# A nanobody against a YdhG-like domain

The surface covered by the binder combines the target's N-terminal stretch, a strand-and-loop segment near the middle of its chain, and a patch of loops and strands further along. The target is a YdhG-like domain-containing protein from unclassified Methanomassiliicoccales, and the sequence may be just one domain of it.

Target: MDGKKVRMAKGPESVEEYLAALPVTVQEIVGELRAVIRSAAPDSKEIFRYRIPIFVHHGHLVGYAAYQDHYSLHLMSPELMRRFEDDLSAYGRTTATIHFSYDDPLPKDLIYRLVKARMAENEARE

Starting nanobody: QVQLVESGGGSAQPGGSLRLSCAVSGSGFDIYRAGWFRQAPGKQRELVARIDVLESTANYADSVKGRFTISRDNGWNTVYLQSNSLKPEDSAVYYCNVQVEYEGTYDYYVYWGQGTQVTVSS

Modelled complex:
């Protein structure tokens, strides 16, 4: 059954294009986030989906995005967000996304643990 | 190709509950957004509830807020609508809807289920 196409505005079409369009200081900050994700998931693949970088490990794992006044880690797991509620209390967040201030240090250990937990969730579903 | 199979419709008394399900199957696509719409006779189809993949933010029509809950499993194999405190004005055909993205494109494709009837007695 073919679906009806919905036209979208143009923008970056790859992880490299997306990152290159960011201010240099933002590129450095999200680069640190990217490195932590890669350290936790060294065999994962990074693709461009939903107009942002997405890591894949037995399905979509996490994504990240930079905005004017914050950057985000998309866990895409409300269950995991609840499980880590105490660790996440200091951060702005949605049901499945954590917001980071550009002015604050990146919580690398927490991010590493979150990504490892997401890997376990994906592996258990398969 | 995307396949949608709806279930859970039927009759209810006022104040009752129904749980609608939409089974999503197929390969080669990623879901961006899923939702439920409804259409009563003589009225336009209206959004009931919608949920996105990235933020998992749920949006509801004002007429159902606090009574209906959209959800899904982690793999997006099934999308649910828990419909509580049902009213006669909730009577309609309910349609599951998904928006998907195919690899190598920046366009979304919209798919609809065939609909399931919900009837709340007056």

Every structure and binding outcome here comes from computation, not from experiment. Numbering is sequential along each chain rather than by an antibody scheme. Each trial changes the current lead, which is initially the starting nanobody.

## Trial 1

With p.Val53Tyr in CDR2 and p.Glu101Asp in CDR3, the modelled interaction gets much weaker. Val53 rests against target Tyr50, while Glu101 hydrogen-bonds to that residue's backbone and to target Arg49. The variant has no reliable placement, so its contacts cannot show which change is responsible.

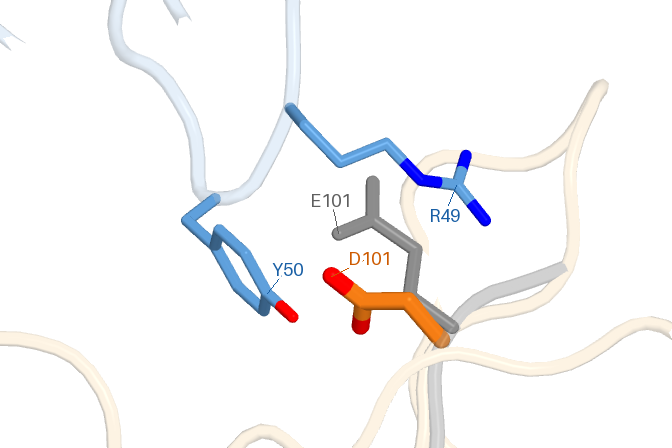
The p.Glu101Asp change beside target Arg49 and Tyr50, with the old side chain gray, the new one orange and target residues blue. Dashes in these pictures mark polar contacts in a single prediction; some don't hold up in repeat predictions, and the text doesn't count them.

## Trial 2

Together, p.Asp30Tyr in CDR1 and p.Tyr108Arg in CDR3 are predicted to stabilize the complex. Position 30 trades its salt bridge with target Arg49 for a hydrogen bond and packing, and still touches target Tyr50. Arg108 preserves the contacts with target Val6 and Met8 and adds a hydrogen bond to the Tyr50 backbone, despite the like charge of target Arg51 nearby. Either change could supply the gain, and both enter the current lead.

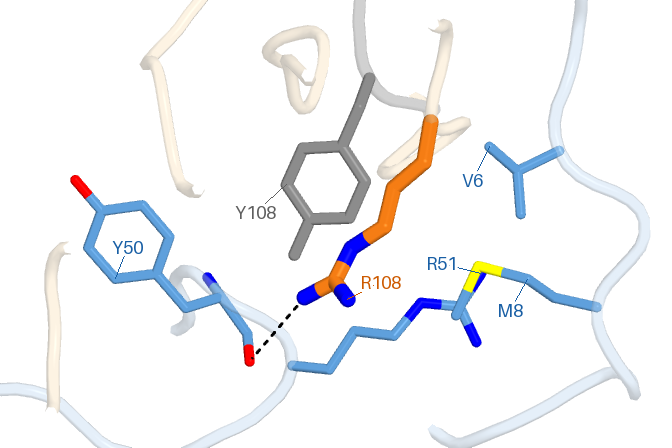
The p.Tyr108Arg change with target Val6, Met8, Tyr50 and Arg51.

## Trial 3

The change p.Tyr30Glu is expected to hurt. Glutamate forms a salt bridge with target Arg49 and hydrogen bonds to target Tyr50 and His60, but gives up tyrosine's packing against Tyr50. A broad ring may suit this spot better than a charged group that must shed water to bind.

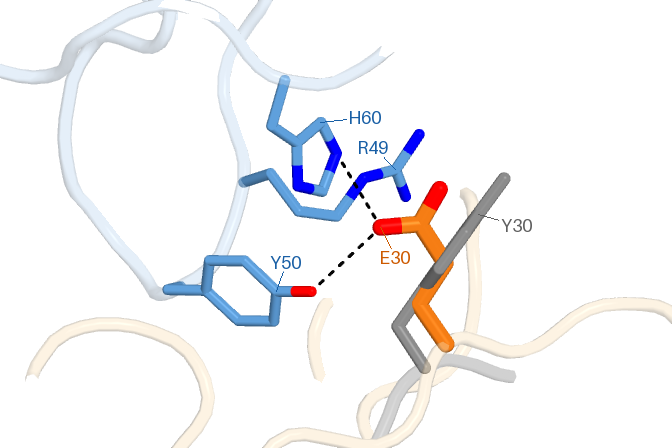
The p.Tyr30Glu change with target Arg49, Tyr50 and His60.

## Trial 4

In CDR3, p.Val110Ala is predicted to destabilize the complex greatly. The backbone hydrogen bond to target Lys4 survives, but binder Arg108 leaves target Met8, and binder Tyr106 loses its bond to target Phe48. Branched valine favors extended backbones and may hold this segment in shape.

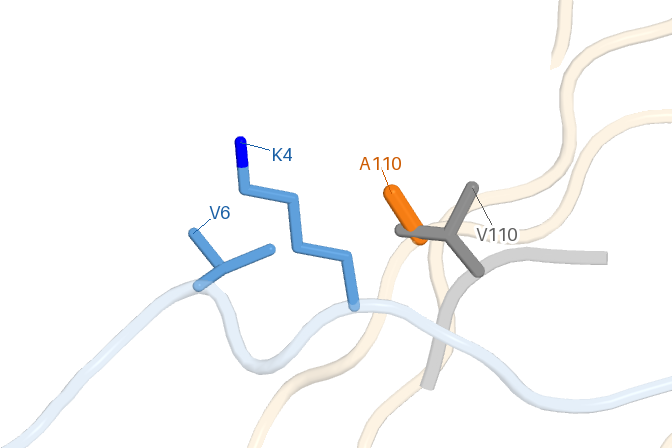
The p.Val110Ala change with target Lys4 and Val6.

## Trial 5

On its own, p.Glu101Asp makes the modelled interaction much weaker. Glutamate lies against target Tyr50 and hydrogen-bonds to its backbone, whereas aspartate only grazes it. Binder Tyr106 also moves off target Glu13 and Phe48. The charge is the same, so the shorter reach is the likely problem, and it may have contributed in trial 1.

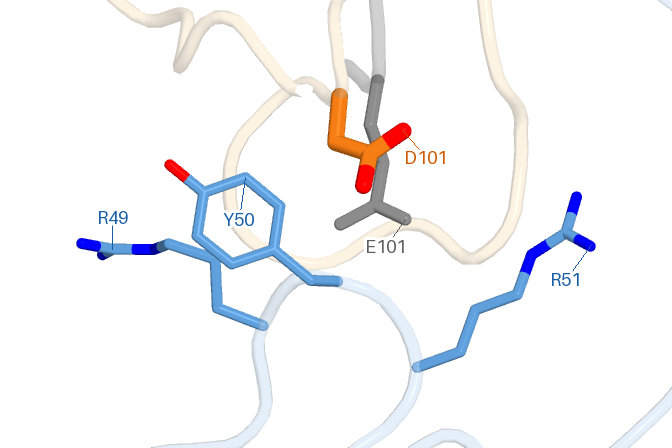
The p.Glu101Asp change with target Arg49, Tyr50 and Arg51.

## Trial 6

Pairing p.Ser56Met in CDR2 with p.Glu101Asp is expected to hurt. Serine touches only target Pro78, while methionine also reaches target Met76 and Ala96. Asp101 again misses the bond to target Tyr50. The setback is milder than with Asp101 alone, suggesting that the added packing partly compensates.

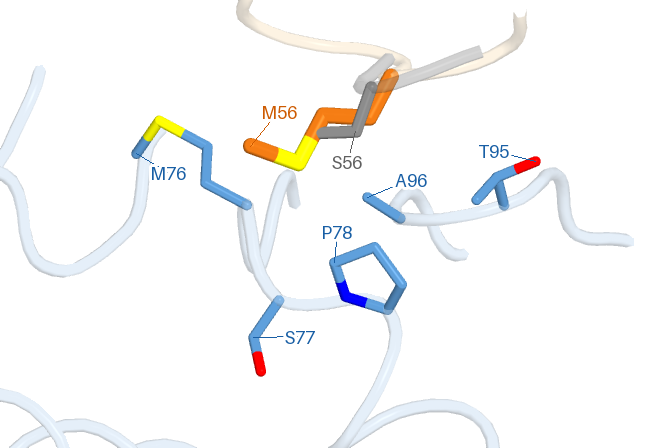
The p.Ser56Met change among target Met76, Pro78, Thr95 and Ala96.

## Trial 7

The modelled interaction gets far weaker with p.Tyr109Leu and p.Tyr111Gln in CDR3. The two rings cover the target from Asp2 to Lys5, but leucine retains only Gly3 and glutamine finds no lasting partner. Binder Asp107 also loses its salt bridge to target Lys5. Flat aromatic faces may help hold this stretch, though the two effects cannot be separated.

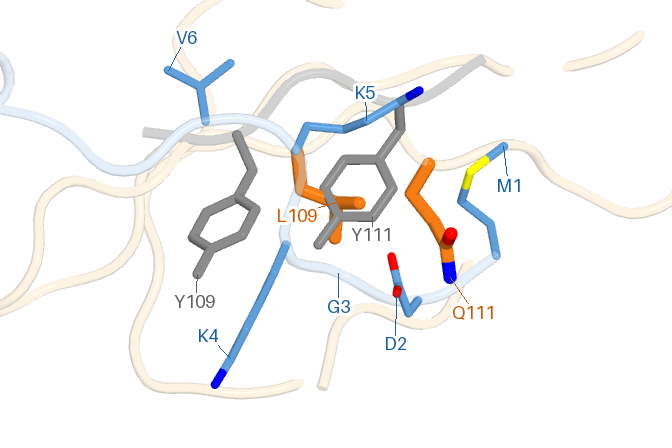
The p.Tyr109Leu and p.Tyr111Gln changes along target Met1 to Val6.

## Trial 8

In CDR2, p.Glu55Asp leaves predicted binding about the same. Like glutamate, aspartate touches target Thr94 and hydrogen-bonds to target Thr97, and its backbone now pairs with target Ala96. Either length of acid seems acceptable here. The current lead keeps Glu55.

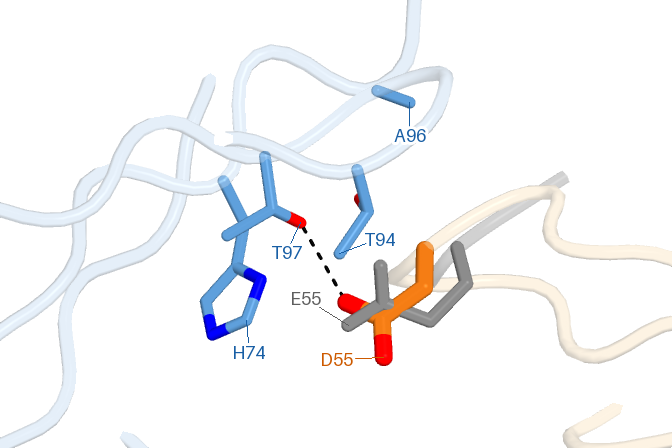
The p.Glu55Asp change with target His74, Thr94, Ala96 and Thr97.

## Trial 9

With p.Ser56Glu, the modelled interaction gets stronger. Glutamate keeps serine's contact with target Pro78, extends across target Thr95 and Ala96, and adds a backbone hydrogen bond to Thr95. No salt bridge forms, so the benefit probably comes from a closer fit to this loop. Glu56 joins the current lead.

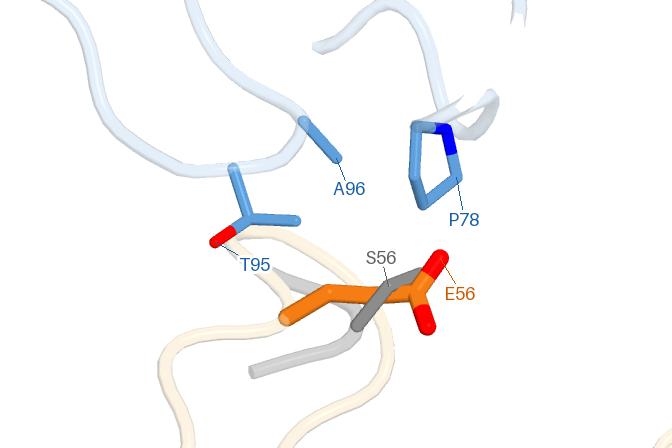
The p.Ser56Glu change with target Pro78, Thr95 and Ala96.

## Trial 10

Combining p.Tyr30Phe with p.Leu54Gly in CDR2 is expected to hurt badly. No dependable binding arrangement emerges. In the current lead, Tyr30 lies against target Arg49, Tyr50 and His60, and Leu54 nestles among target Tyr50, Ile52 and His74. Glycine would empty that largely nonpolar site, although the lost hydroxyl at position 30 may also matter.

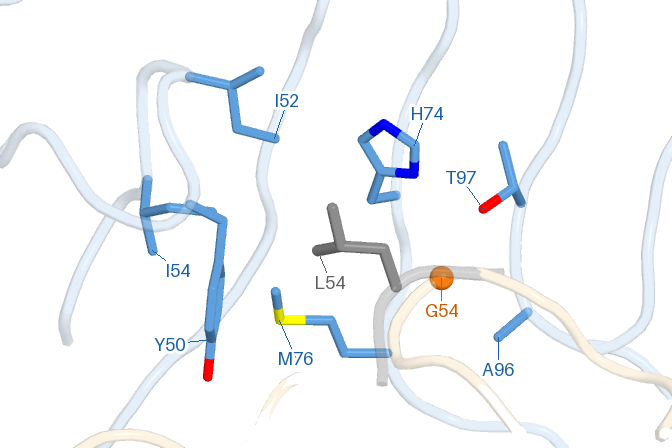
The p.Leu54Gly change, laid onto the earlier design's pose, near target Tyr50, Ile52 and His74.

## Trial 11

A large destabilization is predicted for p.Tyr32Pro in CDR1 with p.Glu56Tyr. The binder shifts, and although Pro32 still touches target Tyr50, binder Tyr30 and Ile31 lose their contacts with it. Tyr56 meets target Met76 and Pro78 but gives up glutamate's hold on Thr95 and Ala96. Proline may distort CDR1, the new ring may fit poorly, or both.

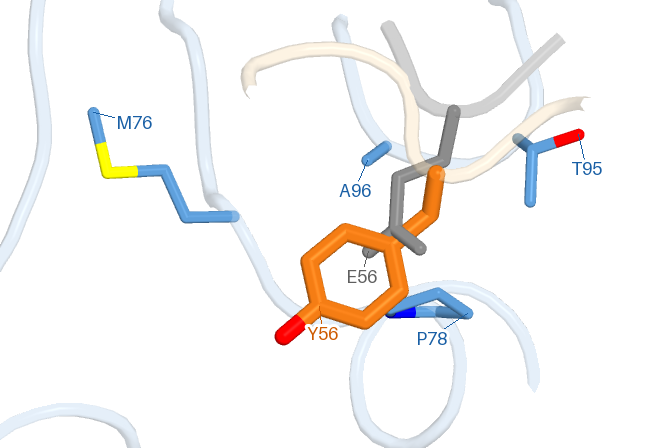
The p.Glu56Tyr change with target Met76, Pro78, Thr95 and Ala96.

## Trial 12

Introducing p.Thr57Tyr in CDR2 and p.Tyr109Asp weakens the modelled interaction. Tyr57 settles against target Thr95, which threonine only brushes. Asp109 keeps contact with target Lys5 but loses Lys4, and forms no salt bridge with either. The binder also shifts, pulling its Leu54 from target His74 and Thr97, so the lost contacts may outweigh the new ones.

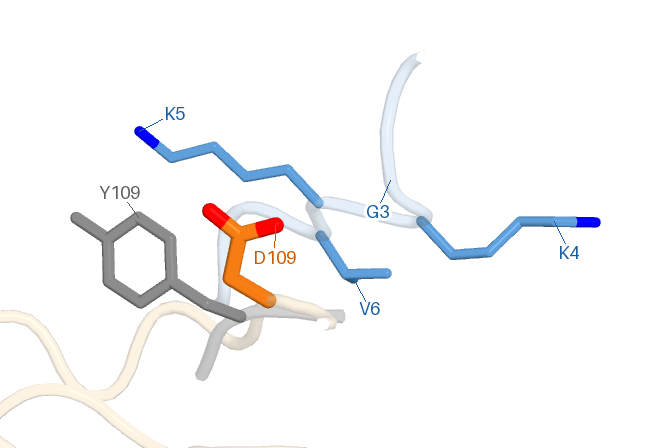
The p.Tyr109Asp change along target Gly3 to Val6.

## Trial 13

The pair p.Tyr30Phe and p.Glu55Ser is predicted to destabilize the complex severely. The model yields no trustworthy placement. In the current lead, Glu55 touches target Thr94 and binds the Thr94–Ala96 loop through its backbone, which serine could in principle also do. Phe30 is shared with trial 10, which raises suspicion, but it is never tested alone.

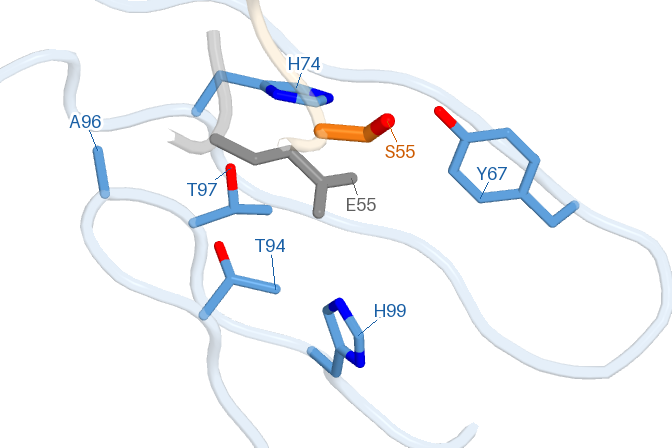
The p.Glu55Ser change near target His74, Thr94, Ala96 and Thr97.

## Trial 14

In CDR3, p.Tyr106Phe with p.Asp107Tyr makes the modelled interaction far weaker. Without its hydroxyl, residue 106 loses the hydrogen bond to the backbone of target Glu13, and it moves from target Phe48 toward Met8 and Lys10. Tyr107 lies against target Lys5 and Arg7 but cannot keep aspartate's salt bridge to Lys5. The new contacts apparently fail to repay these polar losses.

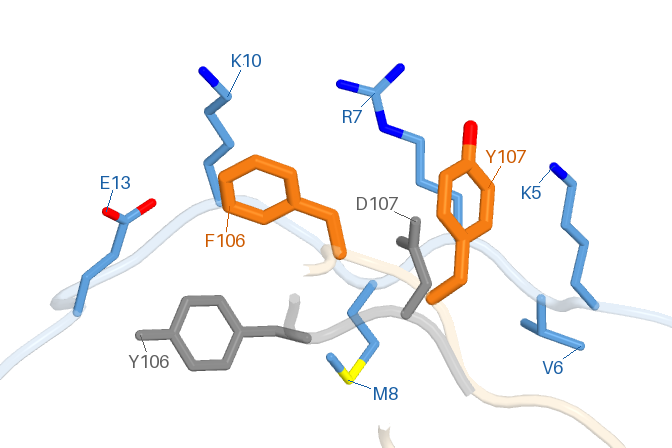
The p.Tyr106Phe and p.Asp107Tyr changes, with the old binder laid onto the new pose, near target Lys5, Arg7, Met8, Lys10 and Glu13.

## Trial 15

Applied to the current lead with Glu56, p.Val110Ala is expected to hurt greatly. The binder shifts, so that residue 110 pairs with the backbone of target Val6 instead of Lys4, and binder Arg108 pairs with target Met8. This slip supports the idea that valine keeps the two chains aligned.

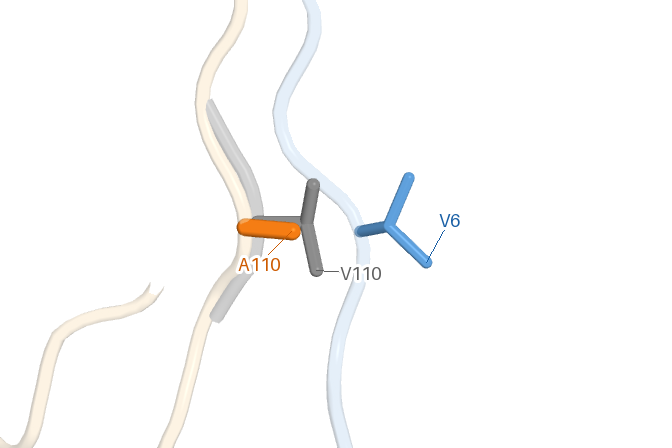
The p.Val110Ala change beside target Val6, with the old binder laid onto the new pose.

## Trial 16

With p.Tyr32Leu and p.Leu54Phe, the modelled interaction gets much weaker. Both original residues press against target Tyr50, and the variant finds no convincing placement. Phenylalanine may crowd the site beside target Ile52 and His74, or leucine may replace the ring at position 32 poorly. There are no reliable new contacts to settle the question.

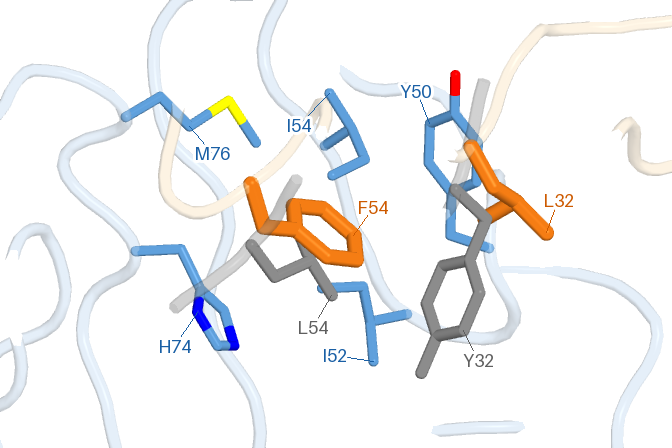
The p.Leu54Phe and p.Tyr32Leu changes near target Tyr50, Ile52 and His74.

## Trial 17

The combination of p.Glu55Asp and p.Tyr102Glu in CDR3 is predicted to stabilize the complex. Asp55 stays against target Thr94 and Ala96 and adds a hydrogen bond to target Thr97. Tyr102 only skims target Arg49, and Glu102 has no persistent partner, but neighbouring binder Glu103 gains a salt bridge to Arg49. Asp55 alone made little difference earlier, which hints at an indirect benefit from Glu102, although the surrounding design has since changed. Both changes are carried forward.

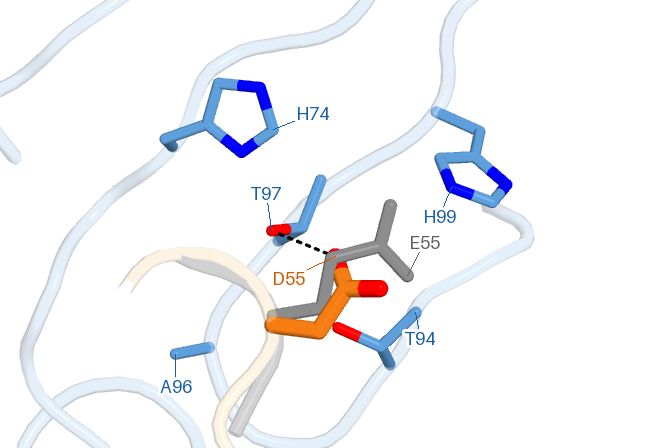
The p.Glu55Asp change near target His74, Thr94, Ala96 and Thr97.

## The resulting design

The best design overall comes from trial 17 and carries p.Asp30Tyr, p.Glu55Asp, p.Ser56Glu, p.Tyr102Glu and p.Tyr108Arg. Its modelled interaction is far stronger than that of the starting nanobody, and its interface is predicted with confidence.

Final nanobody: QVQLVESGGGSAQPGGSLRLSCAVSGSGFYIYRAGWFRQAPGKQRELVARIDVLDETANYADSVKGRFTISRDNGWNTVYLQSNSLKPEDSAVYYCNVQVEEEGTYDRYVYWGQGTQVTVSS

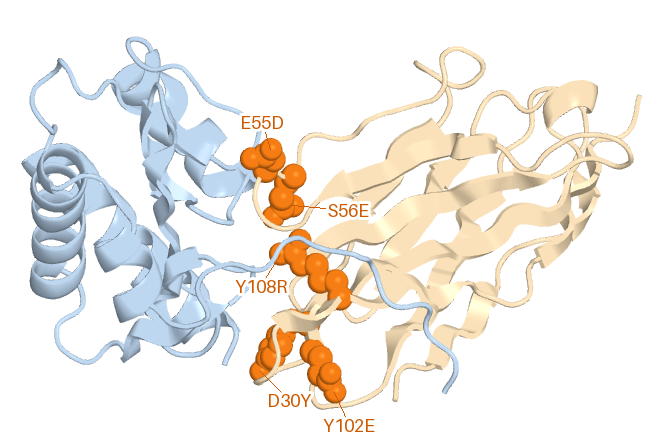
The whole final complex, with the target pale blue, the binder pale orange and side chains that differ from the start as orange spheres.

## What the predictions favor

Around target Arg49 and Tyr50, the predictions favor tyrosine over glutamate at binder position 30, and a glutamate at 101 long enough to reach the Tyr50 backbone. Binder Tyr32, Val53 and Leu54 complete the packing on Tyr50, while Glu103 pairs with Arg49.

Along the target's N-terminal stretch, they favor an extended CDR3 with branched valine at 110, tyrosines at 109 and 111, and an acid at 107 facing target Lys5. Binder Tyr106 sits against target Glu13 and Phe48, and Arg108 spans from target Val6 and Met8 to Tyr50.

At the target's Thr94–Thr97 segment, either acid suits binder position 55, and glutamate is preferred to serine at 56.

The clearest changes to avoid are shortening Glu101 to aspartate and trimming Val110 to alanine. Replacing Tyr32, Val53, Leu54, Tyr106, Asp107, Tyr109 or Tyr111 is also predicted to hurt, but that evidence comes only from paired changes.